The target is RNA 2',3'-cyclic phosphodiesterase from a Bacteroidales bacterium.

Target sequence: MQRTKRLFAAVKIQSQQGFLTTFNHIKNALGKERITWVNPDNMHLTIKFFGDTYNNQIPAIDQCLKAATSEMKVIELDICNTGMFGSKYQPRVIWFGIEDGNQLQRLFLKVSGQLQTIGIYPDRQNFVPHLTIGRIKEIRDKKAFQQVLDDYGKHHAGRQRIDELVLYESILRREGPLHIPVQRYKLRA

Starting minibinder sequence: MEDKEIEVAEIEEELEEQFDDEMFALRAILKRRGVSDDKTSEIFDRKFDEFLASLEEIKEEIRRQ

The predicted pose of the binder on its target:
Amino acid sequence: MQRTKRLFAAVKIQSQQGFLTTFNHIKNALGKERITWVNPDNMHLTIKFFGDTYNNQIPAIDQCLKAATSEMKVIELDICNTGMFGSKYQPRVIWFGIEDGNQLQRLFLKVSGQLQTIGIYPDRQNFVPHLTIGRIKEIRDKKAFQQVLDDYGKHHAGRQRIDELVLYESILRREGPLHIPVQRYKLRA
Amino acid sequence: MEDKEIEVAEIEEELEEQFDDEMFALRAILKRRGVSDDKTSEIFDRKFDEFLASLEEIKEEIRRQ
Repeated sequence: MQRTKRLFAAVKIQSQQGFLTTFNHIKNALGKERITWVNPDNMHLTIKFFGDTYNNQIPAIDQCLKAATSEMKVIELDICNTGMFGSKYQPRVIWFGIEDGNQLQRLFLKVSGQLQTIGIYPDRQNFVPHLTIGRIKEIRDKKAFQQVLDDYGKHHAGRQRIDELVLYESILRREGPLHIPVQRYKLRA
Repeated sequence: MEDKEIEVAEIEEELEEQFDDEMFALRAILKRRGVSDDKTSEIFDRKFDEFLASLEEIKEEIRRQ
């Protein structure tokens, strides 16, 4: 009898043409650098990590997520701007920005508020939506790296419509993690 | 062993996402307070070094369980 599942709640980021075009241009431009790129097919914005969750807790979590999303409207977001964390001498992370009118922050707060009623507390104090696209081991050509940031610093990579929150189970496989939807929570049109 | 590596990978992802959220929020605070780009970079270099060291310690501890 399976006692637990590893769960998280997230919104899916789609591998749309505009997003993929920008992502692949950057990846190709930095193709000689030591960067671990995020798989664009697995990109999402995590709202809550549950971790190992007893199966008998899932119905209560489900009710909390239903309540949290019942009054949320569909979220329109823009994926834009490319930035980095670290310094120009030691860049560490490359990311895309997100502009969404604070709607993802509202979703985060509604989810956190509902989960607290069943004793599940938030795992972060500040939720700032962004998309990490790569974690940097080493940059050998720092001038070329800076040129990529300059070229894509004010770049629009696409607009996406977020119409659901999804509760996922995470299963690690040899070919990479498998995210299985357990439940979907539609946002209001 | 495979179960431990699954646990390590999931914890690493979770901790990295939380750390990135924290750094993005810190960036906004430092900018609002007028901290220079050079000083912000120094702070981030130090925070990333500390985080990566802690992450490796956590990963090794999980592997030993």

Every structure and binding outcome here is a computer prediction, not a measurement.

If we make p.Asp45Asn in the binder, do we lose predicted affinity? No, it is kept. Asp45, on the second helix, hydrogen-bonds to the target's Ser87. Neutral Asn keeps that bond and also reaches the target's Gly86 and Arg92, to no evident benefit. The starting design remains the running best.

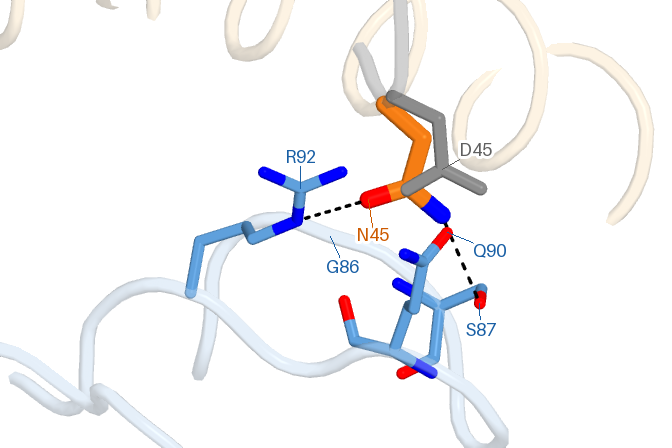
The binder's p.Asp45Asn near Ser87 and Arg92, with the old side chain gray, the new one orange and target residues blue. Each close-up shows one of several predicted models, with close polar atoms joined by dashes; some don't hold up in repeat predictions, and the text doesn't count them.

Does p.Glu10Leu + p.Glu16Tyr favour predicted binding or disfavour it? Neither, it seems. These first-helix glutamates give up salt bridges to the target's Arg6 and Arg135, respectively. Both replacements still lean on those arginines, and Leu10 adds the target's Leu172 and Pro177. Nonpolar contact may offset the lost charge pairing. We keep neither.

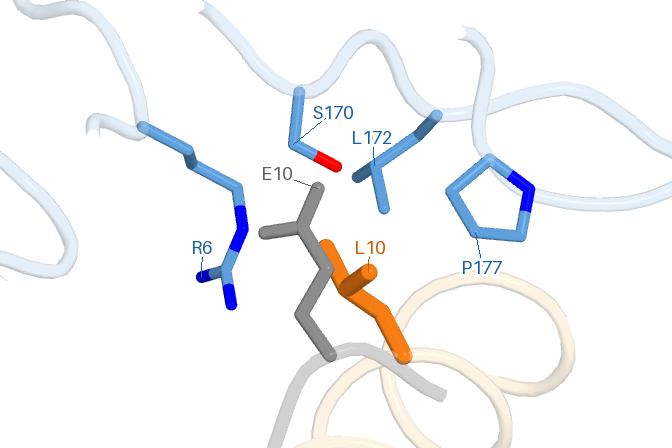
p.Glu10Leu with the target's Arg6, Leu172 and Pro177.

What's the verdict on p.Ile6Leu? Neutral: predicted binding is about unchanged. Either isomer rests against the target's Leu172, and Leu also meets the neighbouring Arg173. The exact branching seems unimportant, and Ile stays.

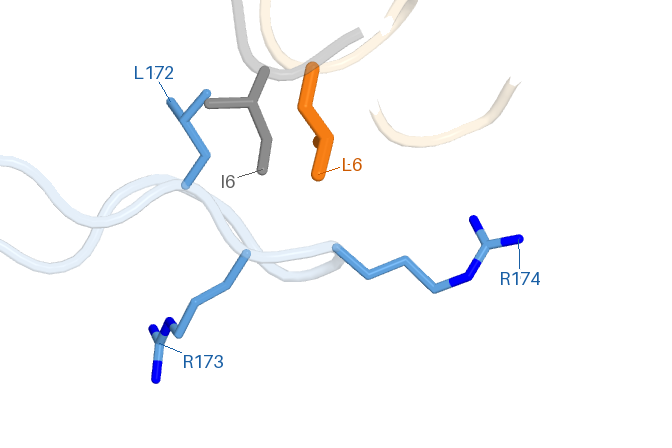
p.Ile6Leu beside the target's Leu172 and Arg173.

If we make p.Ser41Gly, does predicted affinity fall? No, it rises. Ser41, on the second helix, sits against the target's Ser87, whereas Gly only grazes that residue and Gly86. Removing the side chain may let this target loop settle more comfortably against the helix. This variant becomes the running best.

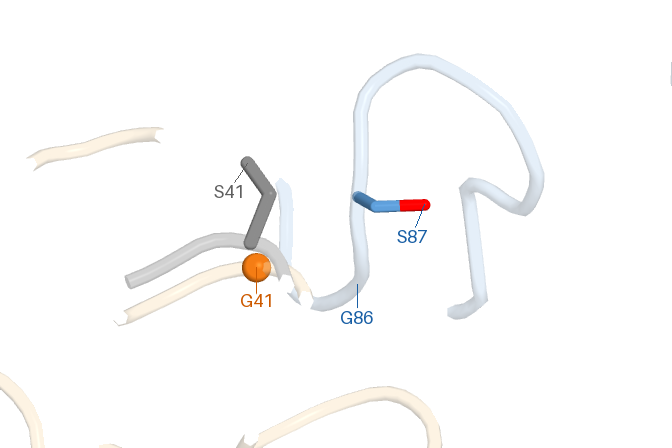
p.Ser41Gly opposite the target's Gly86 and Ser87.

Does p.Phe24Tyr + p.Arg27Tyr help or hinder modelled binding? It helps. Tyr24 keeps the old ring's contacts with the target's Phe85, Trp95, Val128 and His130, and adds Pro129. Tyr27 retains the target's Trp95 but lets go of Phe85. Aromatic rings plausibly suit this largely nonpolar patch, though we cannot credit either alone. Both join the running best.

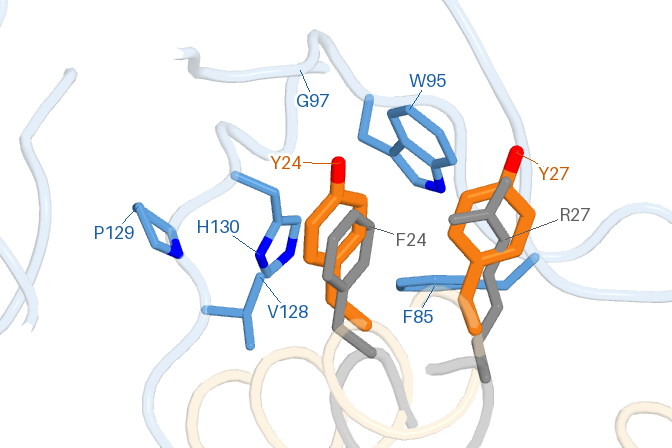
p.Phe24Tyr + p.Arg27Tyr around the target's Phe85, Trp95 and Pro129.

What's the verdict on p.Phe44Met + p.Phe48Leu? Unfavourable, with weaker predicted binding. On the second helix, Met44 preserves contact with the target's Phe85 and Gly86. Leu48, however, loses the target's Phe85 and Val93, holding only Arg92. The smaller side chain may leave that surface underfilled, but the substitutions come together and salt bridges shift elsewhere. Both phenylalanines stay.

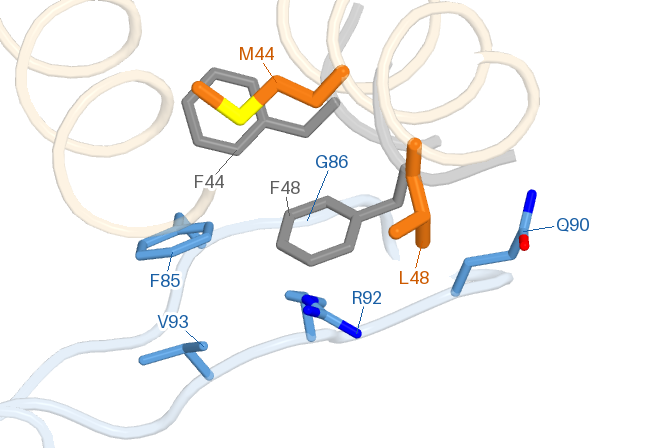
p.Phe44Met + p.Phe48Leu against the target's Phe85, Arg92 and Val93.

If we make p.Glu16Tyr + p.Asp45Asn, do we lose affinity in the model? Yes, it falls. Tyr16 touches the target's Arg135 without the salt bridge. Asn45 bonds to the target's Ser87 and Arg92 but lacks Asp's hydrogen bond to the Ser87 backbone. Losing either carboxylate could be responsible, and we retain both.

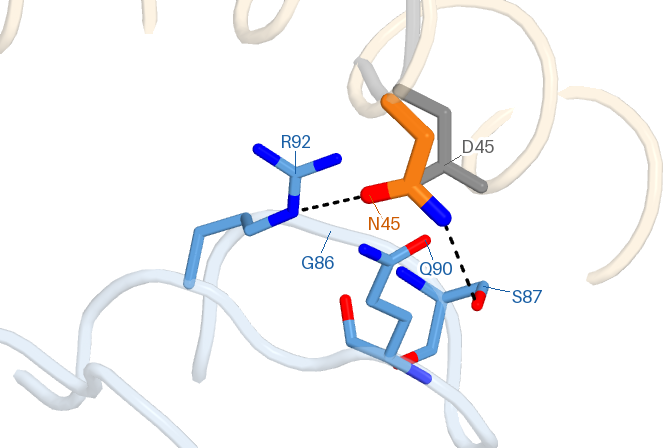
p.Asp45Asn with the target's Gly86, Ser87 and Arg92.

Does p.Gly41Tyr + p.Asp45Ser favour predicted binding or disfavour it? It disfavours it. Tyr41 reaches the target's Met84 and Ser87, while the short Ser45 forfeits the hydrogen bonds to Ser87 and finds no lasting partner. New bulk apparently cannot replace those bonds, and may itself crowd the loop. The running best stands.

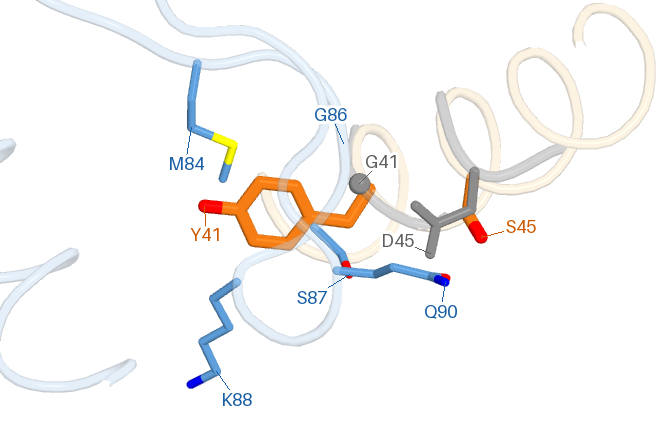
p.Gly41Tyr + p.Asp45Ser beside the target's Met84 and Ser87.

And the verdict on p.Asp21Arg + p.Gly41Ser? Strongly unfavourable: predicted binding is far weaker. Reversing the charge at first-helix position 21 swaps a salt bridge with the target's Arg124 for one with its Asp123, and the binder's Glu17 loses its hydrogen bond to the target's Thr46. Ser41 undoes an earlier gain, so both substitutions may contribute. Neither is kept.

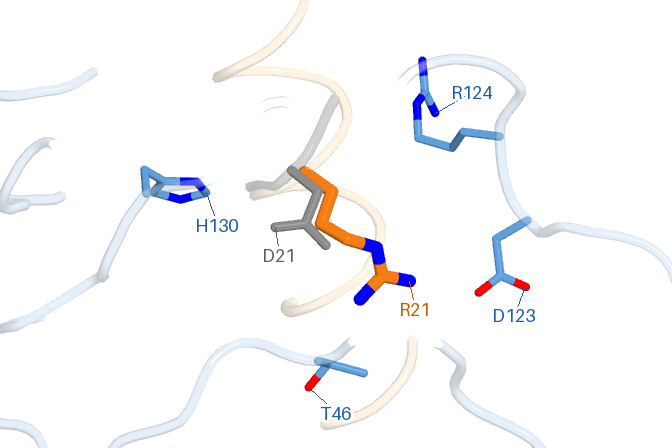
p.Asp21Arg near the target's Asp123 and Arg124.

If we make p.Tyr24Arg, do we lose predicted affinity? No, we gain it. Arg keeps the target's Phe85, Trp95, Val128 and His130, dropping Pro129. Its long chain and flat, charged tip can lie against aromatic rings, which may explain the gain. Elsewhere, the binder's Tyr27 regains the target's Phe85, and Glu10 and Glu14 replace Glu13 in pairing with the target's Arg6. Arg24 enters the running best.

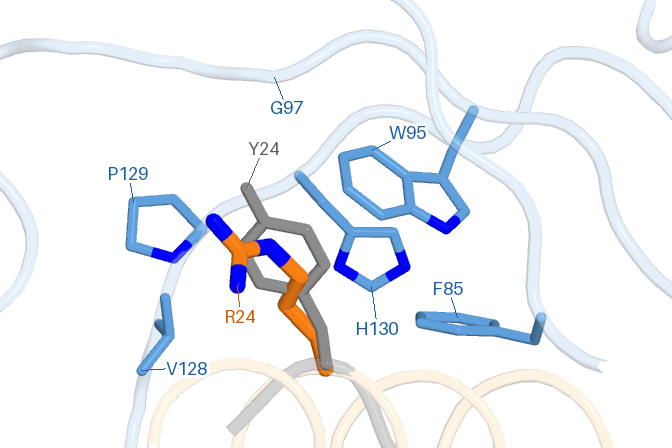
p.Tyr24Arg among the target's Phe85, Trp95, Val128 and His130.

Does p.Asp45Asn, on this running best, favour modelled binding or disfavour it? It disfavours it. Asn again trades the bond to the target's Ser87 backbone for contacts with Gly86 and Arg92. That backbone bond is absent from the starting design, which may be why the same substitution costs nothing there. Asp stays.

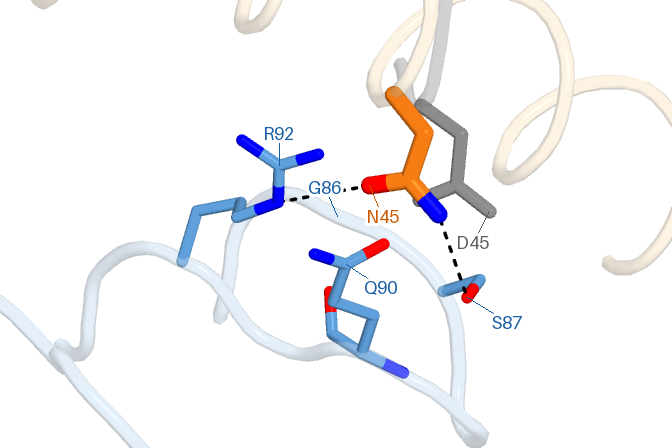
p.Asp45Asn facing the target's Ser87 and Arg92.

What's the verdict on p.Glu10Leu + p.Leu52Glu? Favourable: predicted binding improves. Leu10 surrenders the salt bridge to the target's Arg6 but gains its Pro177 and removes a negative charge from beside its Asp52. On the binder's second helix, Glu52 turns a glancing contact with the target's Arg92 into a salt bridge. Either could matter, and both are carried forward.

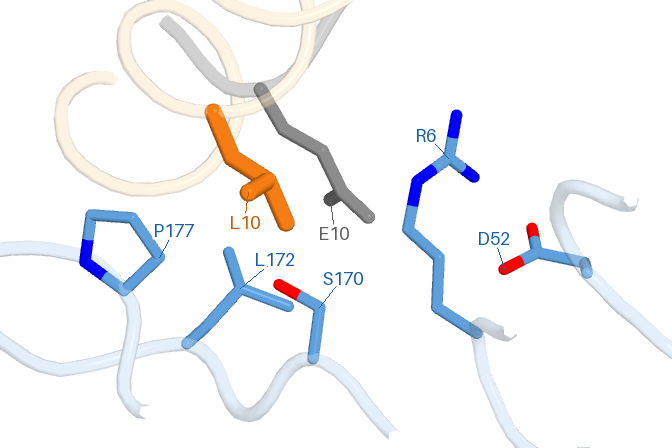
p.Glu10Leu with the target's Arg6, Asp52, Leu172 and Pro177.

If we make p.Phe48Asp, does predicted affinity suffer? Yes, severely. Phe48 covers the target's Phe85, Arg92 and Val93, whereas with Asp the model cannot place the binder reliably. A short, charged side chain probably suits this nonpolar contact poorly, even with an arginine nearby. We keep Phe.

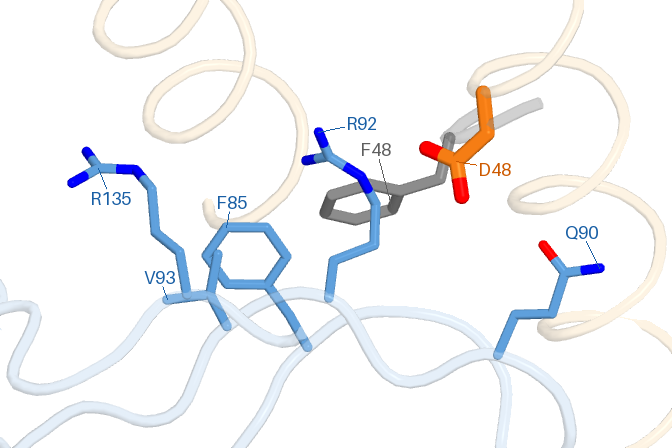
p.Phe48Asp near the target's Phe85, Arg92 and Val93.

Does p.Glu7Tyr strengthen or weaken predicted binding? Neither, it seems. Glu7, early in the first helix, only brushes the target's Leu172. Tyr lies against it and hydrogen-bonds to the target's Asp52, yet these added contacts bring no clear gain. Glu remains.

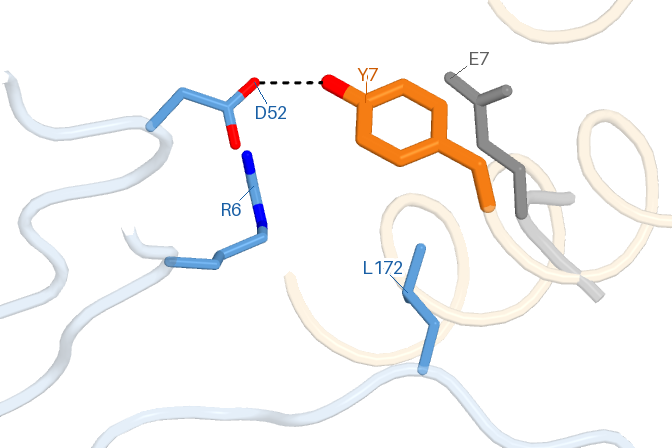
p.Glu7Tyr between the target's Asp52 and Leu172.

What about p.Ile11Val + p.Asp45Asn? Neutral, with predicted binding much the same. Ile and Val alike scarcely reach the target's Arg6. Asn45 bonds to the target's Ser87 but no longer to its backbone, and the binder's Asp38 loses a salt bridge to the target's Lys88. The contacts do not explain why this is tolerated. The running best is unchanged.

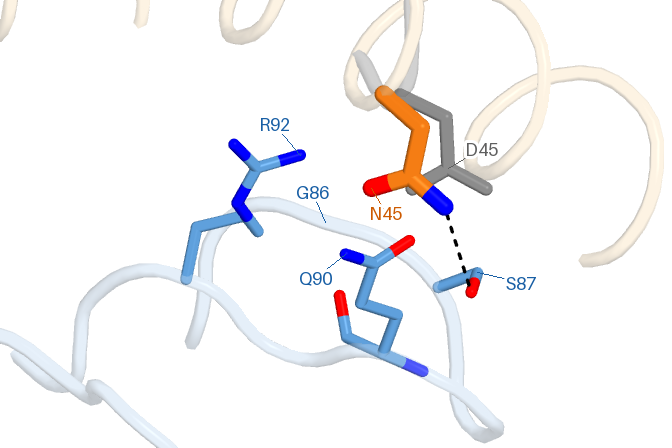
p.Asp45Asn alongside the target's Gly86 and Ser87.

If we make p.Glu16Asn + p.Gly41Arg, do we lose modelled affinity? Yes, a great deal. Asn16 touches the target's Arg135 but cannot form a salt bridge. Arg41 brings positive charge close to the target's Lys88, whose pairing with the binder's Asp38 disappears. Lost attraction and new repulsion probably combine, and neither substitution is kept.

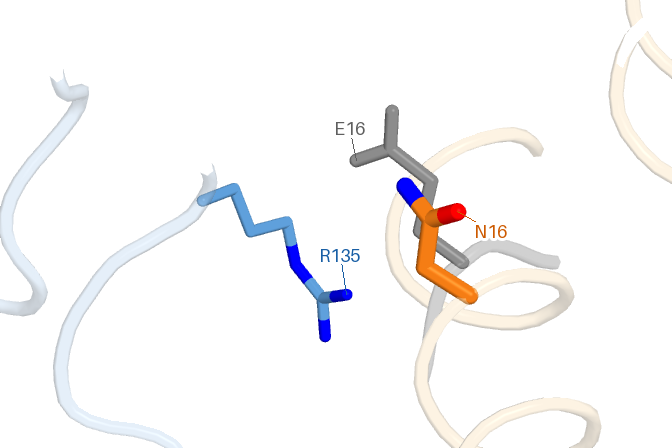
p.Glu16Asn next to the target's Arg135.

Does p.Arg24Tyr + p.Asp45Phe favour predicted binding or disfavour it? It strongly disfavours it. Tyr24 recovers the target's Pro129 but reverses an earlier improvement. Phe45 meets the target's Gln90, and its ring cannot supply the hydrogen bonds to Ser87. Both plausibly contribute, so the running best holds.

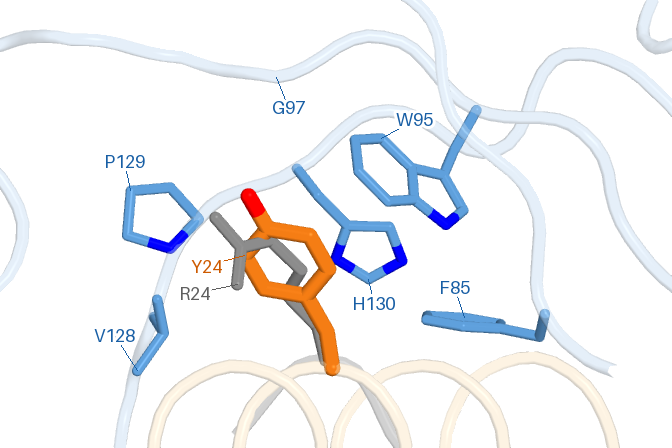
p.Arg24Tyr with the target's Phe85, Trp95 and Pro129.

The best design overall carries p.Glu10Leu + p.Phe24Arg + p.Arg27Tyr + p.Ser41Gly + p.Leu52Glu. It is predicted to bind far better than the starting design, with a confidently modelled interface.

Final sequence: MEDKEIEVALIEEELEEQFDDEMRALYAILKRRGVSDDKTGEIFDRKFDEFEASLEEIKEEIRRQ

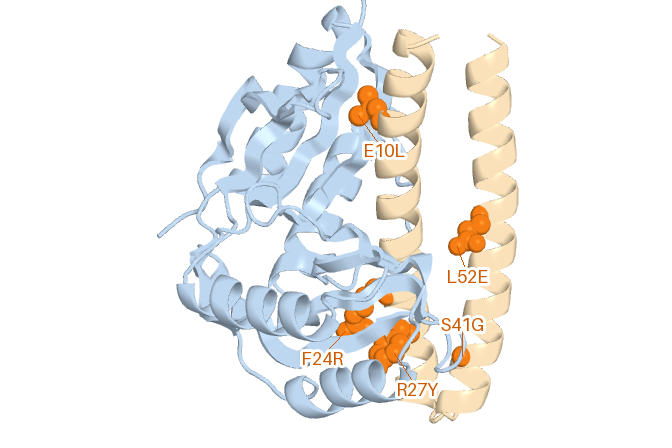
The final complex, with the target pale blue, the binder pale orange and side chains that differ from the start as orange spheres.

So what does this target want from a binder? The predictions favour large side chains over its Phe85, Val93 and Trp95: Phe at binder positions 44 and 48, Tyr at 27, and Arg in preference to Tyr at 24. Facing the target's Gly86 and Ser87, they favour Gly at 41 and a hydrogen-bonding Asp at 45, where Asn is only sometimes tolerated.

Around these contacts, the favoured design sets acids against the target's positive charges: Glu16 and Asp20 to Arg135, Asp21 to Arg124, Asp38 to Lys88, and Asp49 and Glu52 to Arg92, though none is tested alone. Leu suits binder position 10, at least alongside Glu52, while positions 6, 7 and 11 seem to allow some latitude. The predictions argue most directly against a small, charged residue at 48. From combined substitutions, they also caution against positive charge at 21 or 41, bulk at 41, and giving up the hydrogen bonds at 45.